Side-chain swaps in a minibinder against a Flavobacteriia thioesterase superfamily protein

The starting design was a 64-residue minibinder modelled against a thioesterase superfamily protein from Flavobacteriia. All structures and binding effects here were computed rather than measured, and may be mistaken.

Target sequence, possibly one domain of the protein: MIDTKLPVFEKKRTVTASEIDDLNHVNNVVYVQWAADVASEHWQTVGTPEMLENYGWIMLKHCIEYKKAAVLGDEILLRTQVGRATNVRYQRFIEIYNASSMDLLAKTTSDWCAIDKTGKPVKISQEIRDLFETL

Starting design: MKKYLVYPVEVEIKKDGKTYKSYDLFVMEKGSNEPKIIIPILDPDISKEEVEKLAKEVLEKLEQ

Predicted starting complex, target first:
């Protein structure tokens, strides 16, 4: 669960026509794409140039709970915060809101693994944890 | 000269008090941290071995 007493990364975006299914609702897989995109943007915002060059992230699994549909032209507020870490996995929370109504549209919990330039898993350093957790 | 990486992601979906499990295939361009395409697998009974085989087939088609 996101704890507003700790740093939260936020991003707004607008629903586009390419994201809408035949029922005029945002396709469910698009929420997963938004979650992955905001996680990447958070990393790109807090990571040092050296970290961004030397490390990447892959999602290992995620749980998503769908609450309410979004439609074309909705303004979306994405909020994300990291959670528990092990040596090899980092938990992330993402909440997706309609920015106008603040209705919760979906929420996710995901596990991520850090990788090096060759795609091999690496341990999550304390320096990386500090960047996500102290800002 | 491979341009892509395709891998399965375990997915748990919750809606209206119901839960089901499946996989998504994440299609990544090399050097990117976000997926280019996410392909949901609509077979709830697919095994990890089967989904890994499917990921390889998708990669082969992308690299043609």

The binder's first strand ran alongside a target strand, with Glu10, Glu12 and Lys14 making backbone hydrogen bonds to target Leu60, His62, Ile64 and Tyr66. Binder Phe26, on the second strand, and Ile38 and Pro40, on the third, met a largely hydrophobic patch of target Val29, Val32, Gln33 and Met59. A binder loop carrying Glu34 and Pro35 lay against the target helix around Ala36.

1. The variant had asparagine in place of Glu12 and leucine in place of Phe26. Glu12 had paired with target His62 and Ile64 and touched Cys63, while Phe26 had rested on target Val32 and Met59. Were the binder to take on both swaps, the predicted result would be a large loss of binding. No reliable pose emerged. Leucine may have filled the patch less well than the ring, but the two effects could not be separated.

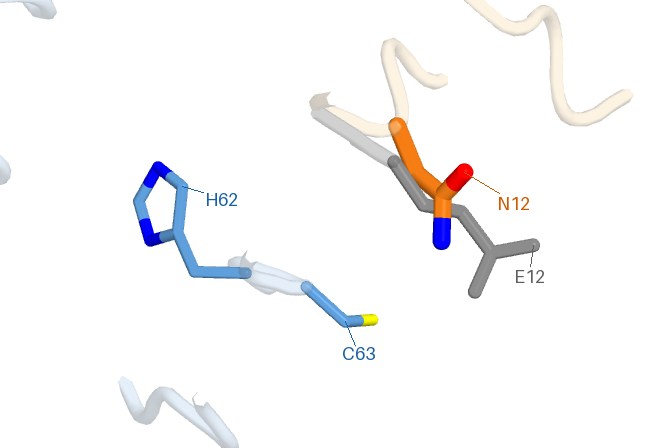
Asparagine in place of Glu12, overlaid on the earlier pose by target His62 and Cys63, with the old side chain gray, the new one orange and target residues blue. Only one of the repeated predictions is pictured each time, with dashes for its possible hydrogen bonds; the text follows the consensus of the predictions, so the two can differ.

2. Lysine went in place of Glu10, glutamine in place of Glu12 and valine in place of Pro40. Besides pairing with the target strand, the glutamates had touched its Lys61 and Cys63, and Pro40 had met target Val29. The variant showed sharply reduced predicted binding and could not be placed with confidence. Repulsion from target Lys61 or loss of the proline's fit could each have contributed.

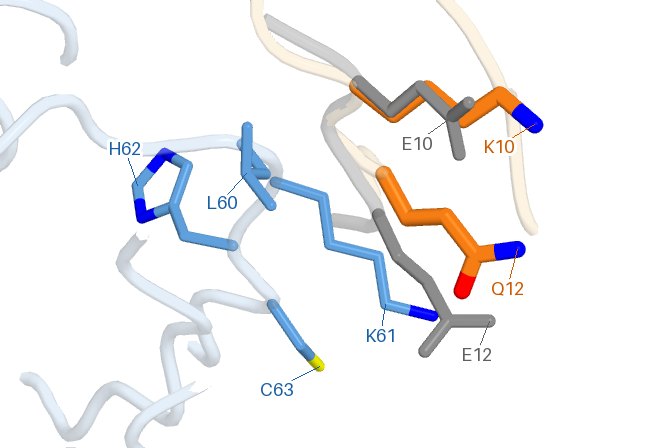
Glutamine in place of Glu12 and lysine in place of Glu10, overlaid on the earlier pose by target Leu60, Lys61, His62 and Cys63.

3. This variant carried arginine in place of Tyr7 and glutamine in place of Lys14. Tyr7 had touched target Ile58 and hydrogen-bonded to the Met59 backbone, and the Lys14 side chain had lain across target Cys63 and Glu65. Predicted verdict: a severely impaired binder. With no dependable pose, the possible causes included a charge placed beside hydrophobic Ile58 and one removed from beside acidic Glu65.

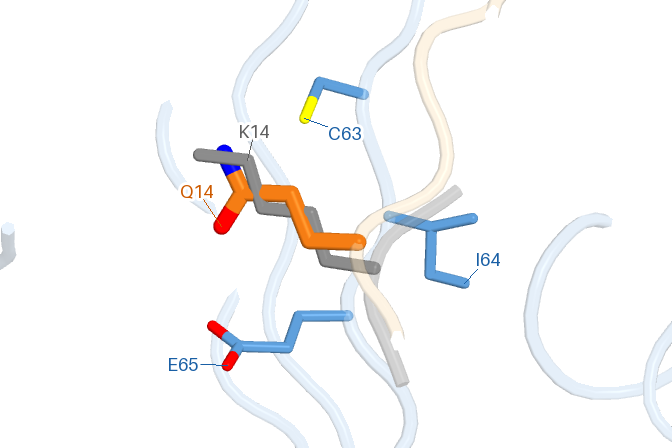
Glutamine in place of Lys14, with target Cys63, Ile64 and Glu65.

4. Leucine went in place of Lys36, a third-strand residue that had only grazed target Gln33. On a quick pass, the swap seemed to hurt predicted binding, and the starting design remained the best so far. The pose became uncertain, which so faint an original contact did not explain.

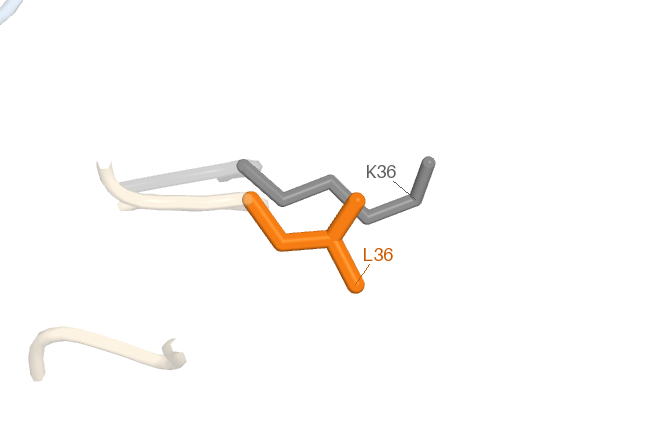
Leucine in place of Lys36, with no target residue near enough to draw.

5. Serine went in place of Glu34, which had reached from the loop to target Asp37 and Ser40, hydrogen-bonding to the latter. Were the binder to take on this swap, the computed result would be a large improvement in binding, and the variant became the best design so far. Ser34 hydrogen-bonded to target Asp37. The likely benefit was that an acid pressed against another acid had given way to a small, neutral hydrogen-bond donor.

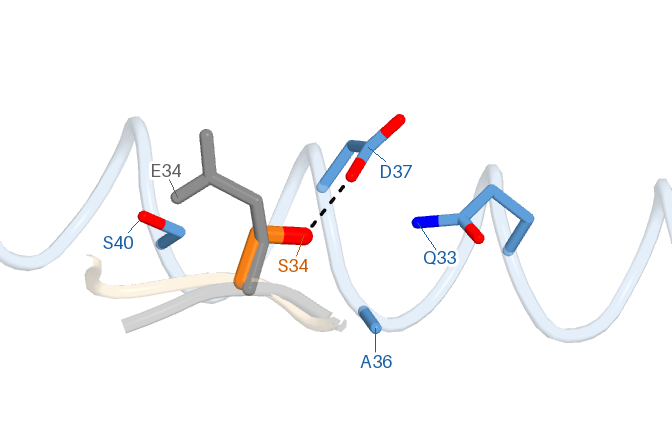
Serine in place of Glu34, with target Gln33, Ala36, Asp37 and Ser40.

6. The Ser34 design received phenylalanine in place of Tyr7, isoleucine in place of Glu10 and arginine in place of Glu12. These first-strand residues had touched target Ile58, Lys61 and Cys63, respectively. The variant showed greatly reduced binding in the prediction, with no trustworthy pose. Removing both acids and adding a positive charge near target Lys61 may have been unfavorable, though no swap could be singled out.

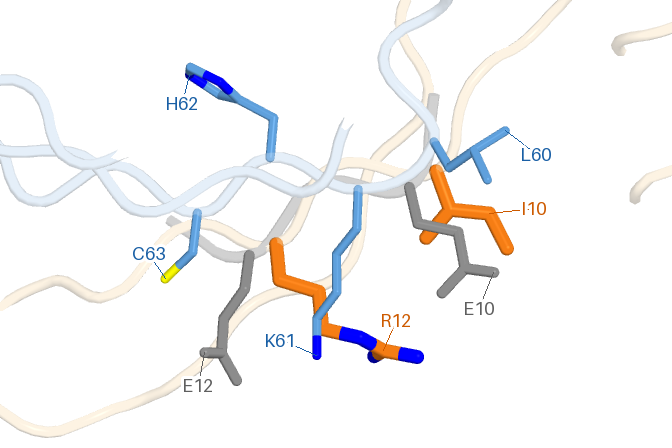
Arginine in place of Glu12 and isoleucine in place of Glu10, with target Leu60, Lys61, His62 and Cys63.

7. Isoleucine went in place of Tyr20 on the second strand, and alanine in place of Val51 in the binder's helix. Neither original residue had kept a consistent contact with the target. Predicted verdict: an improved binder, and both swaps were carried forward. The new residues made no lasting contact either, so the interface offered no explanation for the gain.

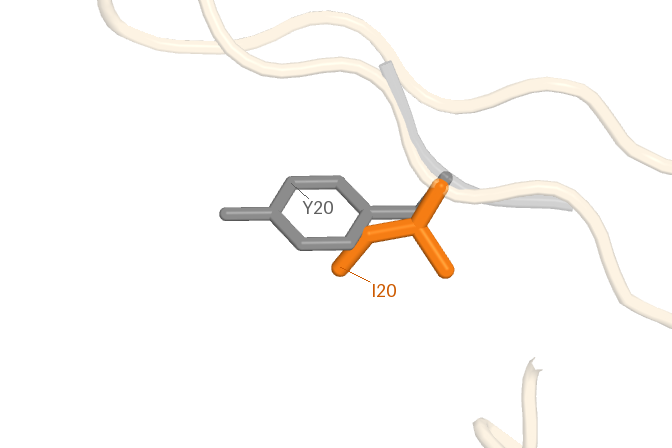
Isoleucine in place of Tyr20, with no target residue within drawing range.

8. Alanine went in place of Pro40, which had rested against target Val29. At a quick look, this seemed to hurt modelled binding badly, and no convincing pose was found. The proline ring probably supplied hydrophobic contact, backbone restraint or both. That reading also fitted the valine at this position in variant 2, although other swaps had accompanied it.

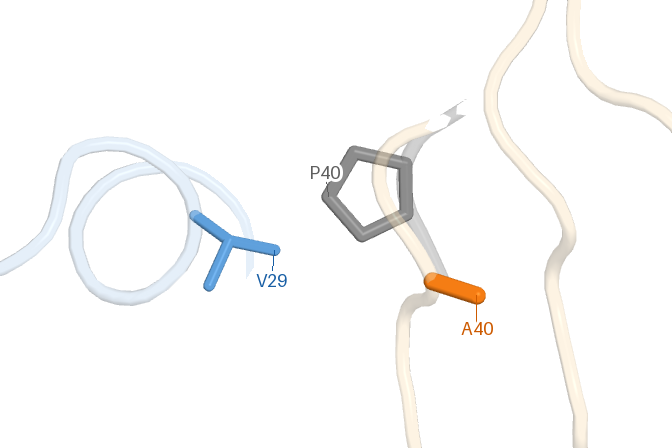
Alanine in place of Pro40, overlaid on the earlier pose by target Val29.

9. Lysine went in place of Ser34, which had hydrogen-bonded to both the side chain and the backbone of target Asp37. Were the binder to take on lysine, the expected result would be essentially no change in binding, so serine stayed. Lys34 formed a salt bridge with Asp37 and lay along target Ala36 and Ser40. Apparently one favorable polar interaction with the aspartate could stand in for another, and there was room for a long side chain.

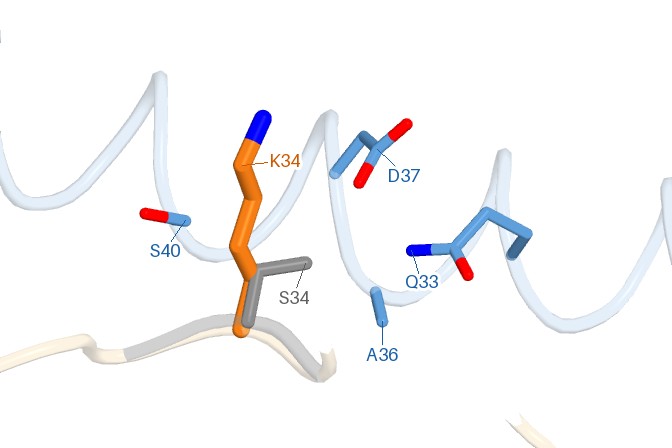
Lysine in place of Ser34, with target Gln33, Ala36, Asp37 and Ser40.

10. Threonine went in place of Ile38, which had nestled against target Val29, Val32 and Gln33. The variant showed reduced predicted binding to the target. Thr38 reached only Val29. Threonine shares isoleucine's strand-friendly branching but is shorter and more polar, so the loss probably came from poorer coverage of the hydrophobic helix face.

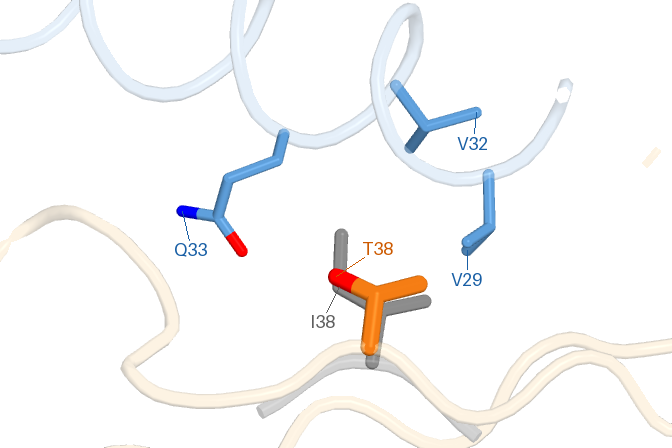
Threonine in place of Ile38, with target Val29, Val32 and Gln33.

11. This variant had tyrosine in place of Phe26, proline in place of Ser34 and valine in place of Ile38. On the target, Phe26 had touched Val32 and Met59, Ser34 had bonded to Asp37, and Ile38 had covered Val29, Val32 and Gln33. Computed verdict: a greatly impaired binder. Tyr26 lost Val32, Val38 lost Gln33, and Pro34 leaned on target Ala36, Asp37 and Ser40 without hydrogen bonding. These separate losses may have added up.

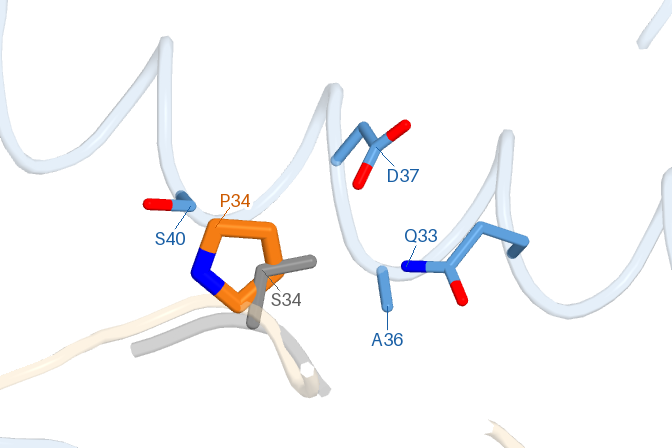
Proline in place of Ser34, with target Gln33, Ala36, Asp37 and Ser40.

12. Isoleucine went in place of Ser34, the hydrogen-bond partner of target Asp37. On a quick pass, it seemed to hurt predicted binding. Ile34 merely brushed target Ala36, Asp37 and Ser40. Taken with the glutamate, lysine and proline variants, this suggested that the position was best served by a side chain able to donate a hydrogen bond or offer a positive charge to the aspartate.

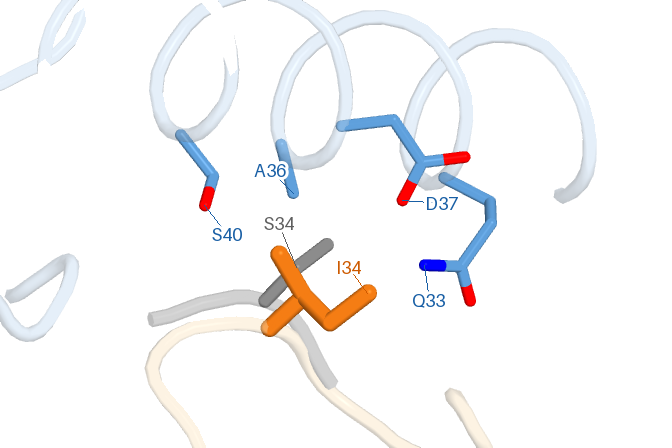
Isoleucine in place of Ser34, with target Gln33, Ala36, Asp37 and Ser40.

13. Isoleucine in place of Phe26 and phenylalanine in place of Ile38 exchanged two side chains that had shared target Val32. Were the binder to take on the exchange, the predicted result would be a large loss of binding. Ile26 kept only target Met59. Phe38 met target Val32, Gln33, Ala36 and Met59 and made a backbone hydrogen bond to Gln33, but left Val29. Binder Glu10 lost its hold on target Leu60 and Lys61, binder Asn33 traded target Trp57 for Trp43 and Leu52, and binder Met28 reached target Ile58. Moving the ring seemed to have disturbed the strand pairing, at a cost the new contacts did not repay.

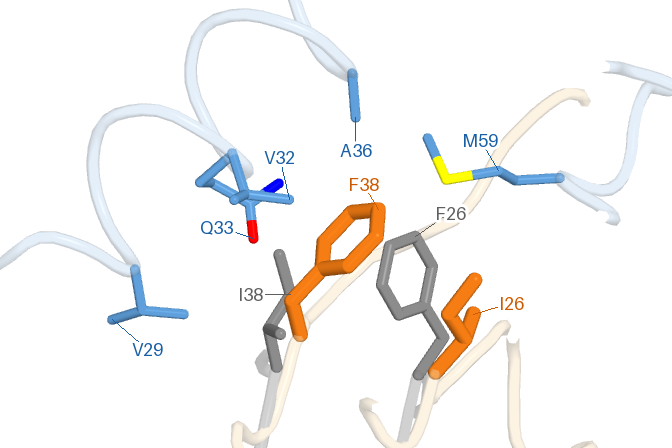
Phenylalanine in place of Ile38 and isoleucine in place of Phe26, with target Val29, Val32, Gln33, Ala36 and Met59.

14. Valine went in place of Glu10, methionine in place of Lys14 and arginine in place of Lys36. Glu10 had paired with target Leu60 and His62, Lys14 with target Ile64 and Tyr66, and Lys36 had skimmed target Gln33. The variant showed reduced computed binding. Val10 and Arg36 preserved the old contacts, and binder Glu12 gained a salt bridge to target Lys61. However, Met14 lost the backbone bond to Tyr66, and binder Lys15 no longer touched that tyrosine. Fraying at this end of the paired strands was a plausible cause.

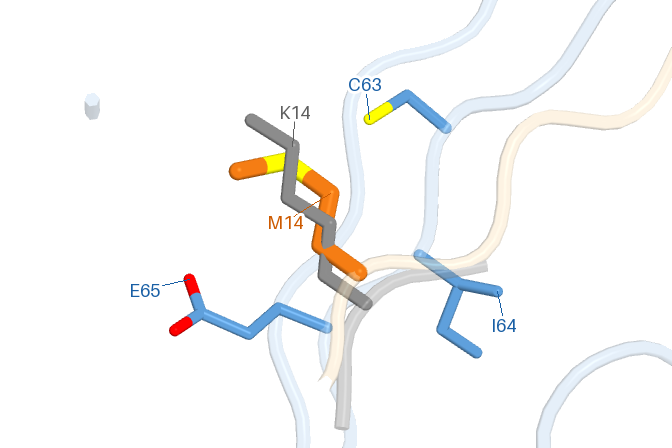
Methionine in place of Lys14, with target Cys63, Ile64 and Glu65.

15. This variant carried isoleucine in place of Tyr7, tryptophan in place of Asp24 and threonine in place of Ser47. Tyr7 had contacted target Ile58 and Met59, Asp24 on the second strand had hydrogen-bonded to target His62, and Ser47 in a loop had no regular target partner. Predicted verdict: an improved binder, which became the best design so far. Trp24 settled on target Val29 and Val32. Ile7 only grazed Ile58 and Met59, Thr47 made no lasting contact, and binder Val11 lost touch with His62. Covering the valines with a broad ring may have outweighed those losses, but tryptophan was not tested alone.

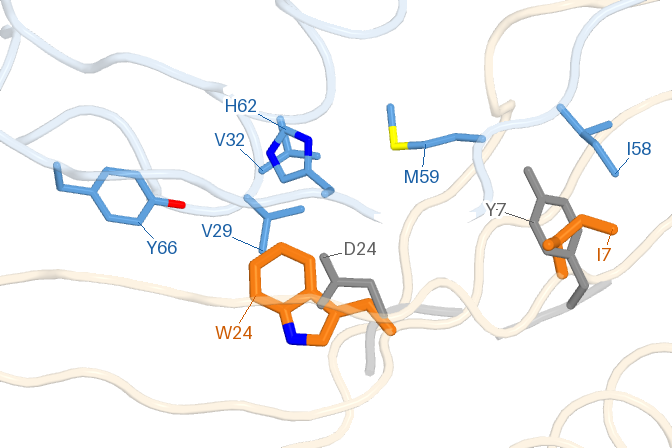
Tryptophan in place of Asp24 and isoleucine in place of Tyr7, with target Val29, Val32, Ile58, Met59, His62 and Tyr66.

16. Isoleucine went in place of Trp24 and leucine in place of Pro40. Both old residues had pressed on target Val29, and Trp24 on Val32 as well. At a quick look, the pair seemed to hurt predicted binding severely. The pose shifted, leaving Ile24 in faint contact with target Val32 and Met59, and Leu40 with Val29. Binder Phe26 left Val32 for target Ile58 and Trp112, and although binder Val11 regained target His62, hydrogen bonds to the backbones of target Leu60 and Trp57 disappeared. The two rings had probably helped seat the binder on the helix.

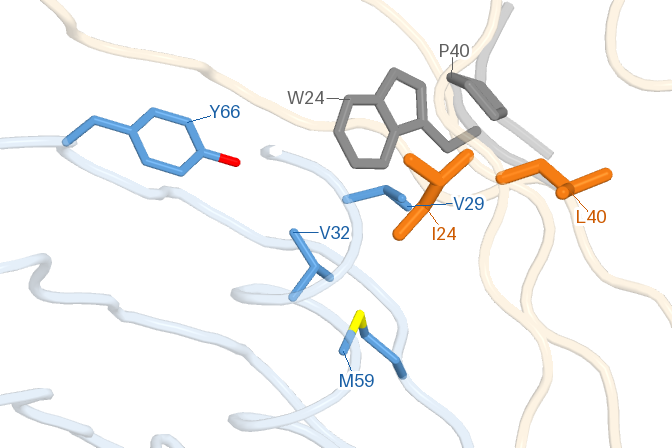
Isoleucine in place of Trp24 and leucine in place of Pro40, with target Val29, Val32, Met59 and Tyr66.

17. Isoleucine went in place of Val6, a first-strand residue with no persistent target contact. Were the binder to take on this swap, the modelled result would be no appreciable change in binding, and valine was retained. Ile6 did not engage the target either, so its extra carbon presumably had little to act on.

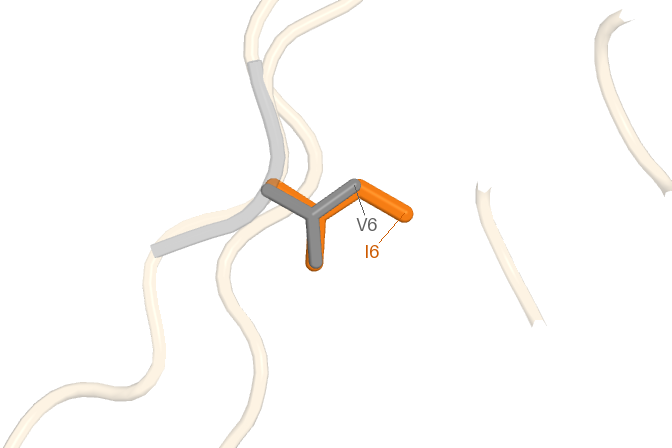
Isoleucine in place of Val6, with no target residue close enough to show.

18. Isoleucine went in place of Glu12, which had paired with target His62 and Ile64 and touched Cys63. The variant showed about the same predicted binding, and glutamate stayed. Ile12 kept those contacts and also reached target Lys61. The position seemed to work mainly through its backbone, a reason not to blame the losses in variants 1, 2 and 6 simply on removing this acid.

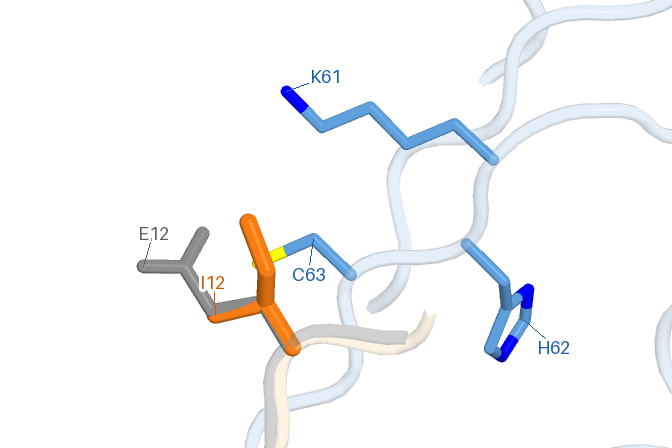
Isoleucine in place of Glu12, with target Lys61, His62 and Cys63.

19. Phenylalanine went in place of Ile13, leucine in place of Lys36 and serine in place of Ile38. On the target, Ile13 had touched Tyr66, Lys36 had brushed Gln33, and Ile38 had covered Val29, Val32 and Gln33. Predicted verdict: a severely impaired binder. Phe13 added target Ile64, and binder Val11 and Met28 picked up target His62 and Ile58. Leu36 had no stable contact, Ser38 only skimmed Val29 and Gln33, and binder Ser34 lost its bond to the target Asp37 backbone. Uncovering the valines was a likely contributor, as with threonine in variant 10.

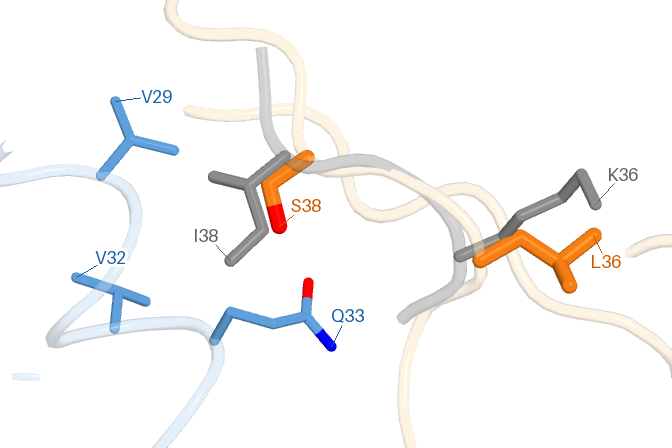
Serine in place of Ile38 and leucine in place of Lys36, with target Val29, Val32 and Gln33.

The best design overall was variant 15, which differed from the start by Ile7, Ile20, Trp24, Ser34, Thr47 and Ala51. It was predicted to bind far better than the starting design, and its interface was modelled with confidence.

Final design: MKKYLVIPVEVEIKKDGKTIKSYWLFVMEKGSNSPKIIIPILDPDITKEEAEKLAKEVLEKLEQ

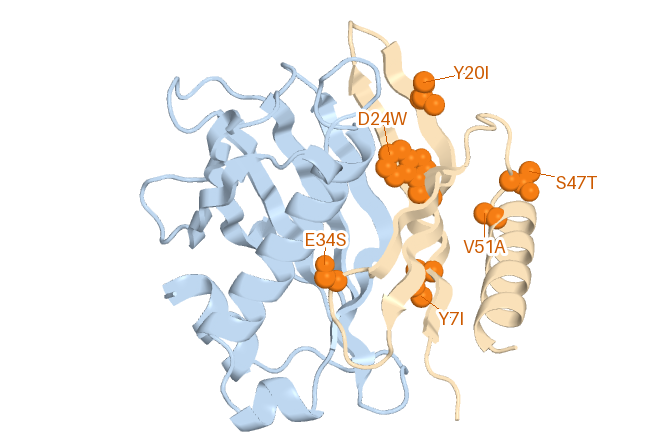
The whole final complex, with the target pale blue, the binder pale orange and the side chains that differ from the start as orange spheres.

The predictions favored a binder that paired with the target strand all the way from Leu60 to Tyr66, through the backbones of binder positions 10, 12 and 14. Binder Val9 supported one end against target Met59 and Lys61, and Ile13 and Lys15 supported the other against target Tyr66. Position 12 accepted glutamate or isoleucine. Every variant that changed Glu10 or Lys14 fared worse, though always with other swaps present.

Over target Val29, Val32 and Met59, the predictions favored well-fitted hydrophobic side chains: aromatic rings at binder positions 24 and 26, isoleucine at 38 and proline at 40. Single swaps supported the last two, while the case for the aromatics rested on combined swaps. In the binder's loop, Asn33 and Pro35 held target Trp57 and Gln33, and position 34 did best with a polar partner for target Asp37, either serine or lysine. The choices to avoid on the binder, by these predictions, were an acidic or hydrophobic residue at 34, a small polar residue at 38, exchanging the residues at 26 and 38, replacing Pro40 and, for reasons the contacts left unclear, leucine at 36.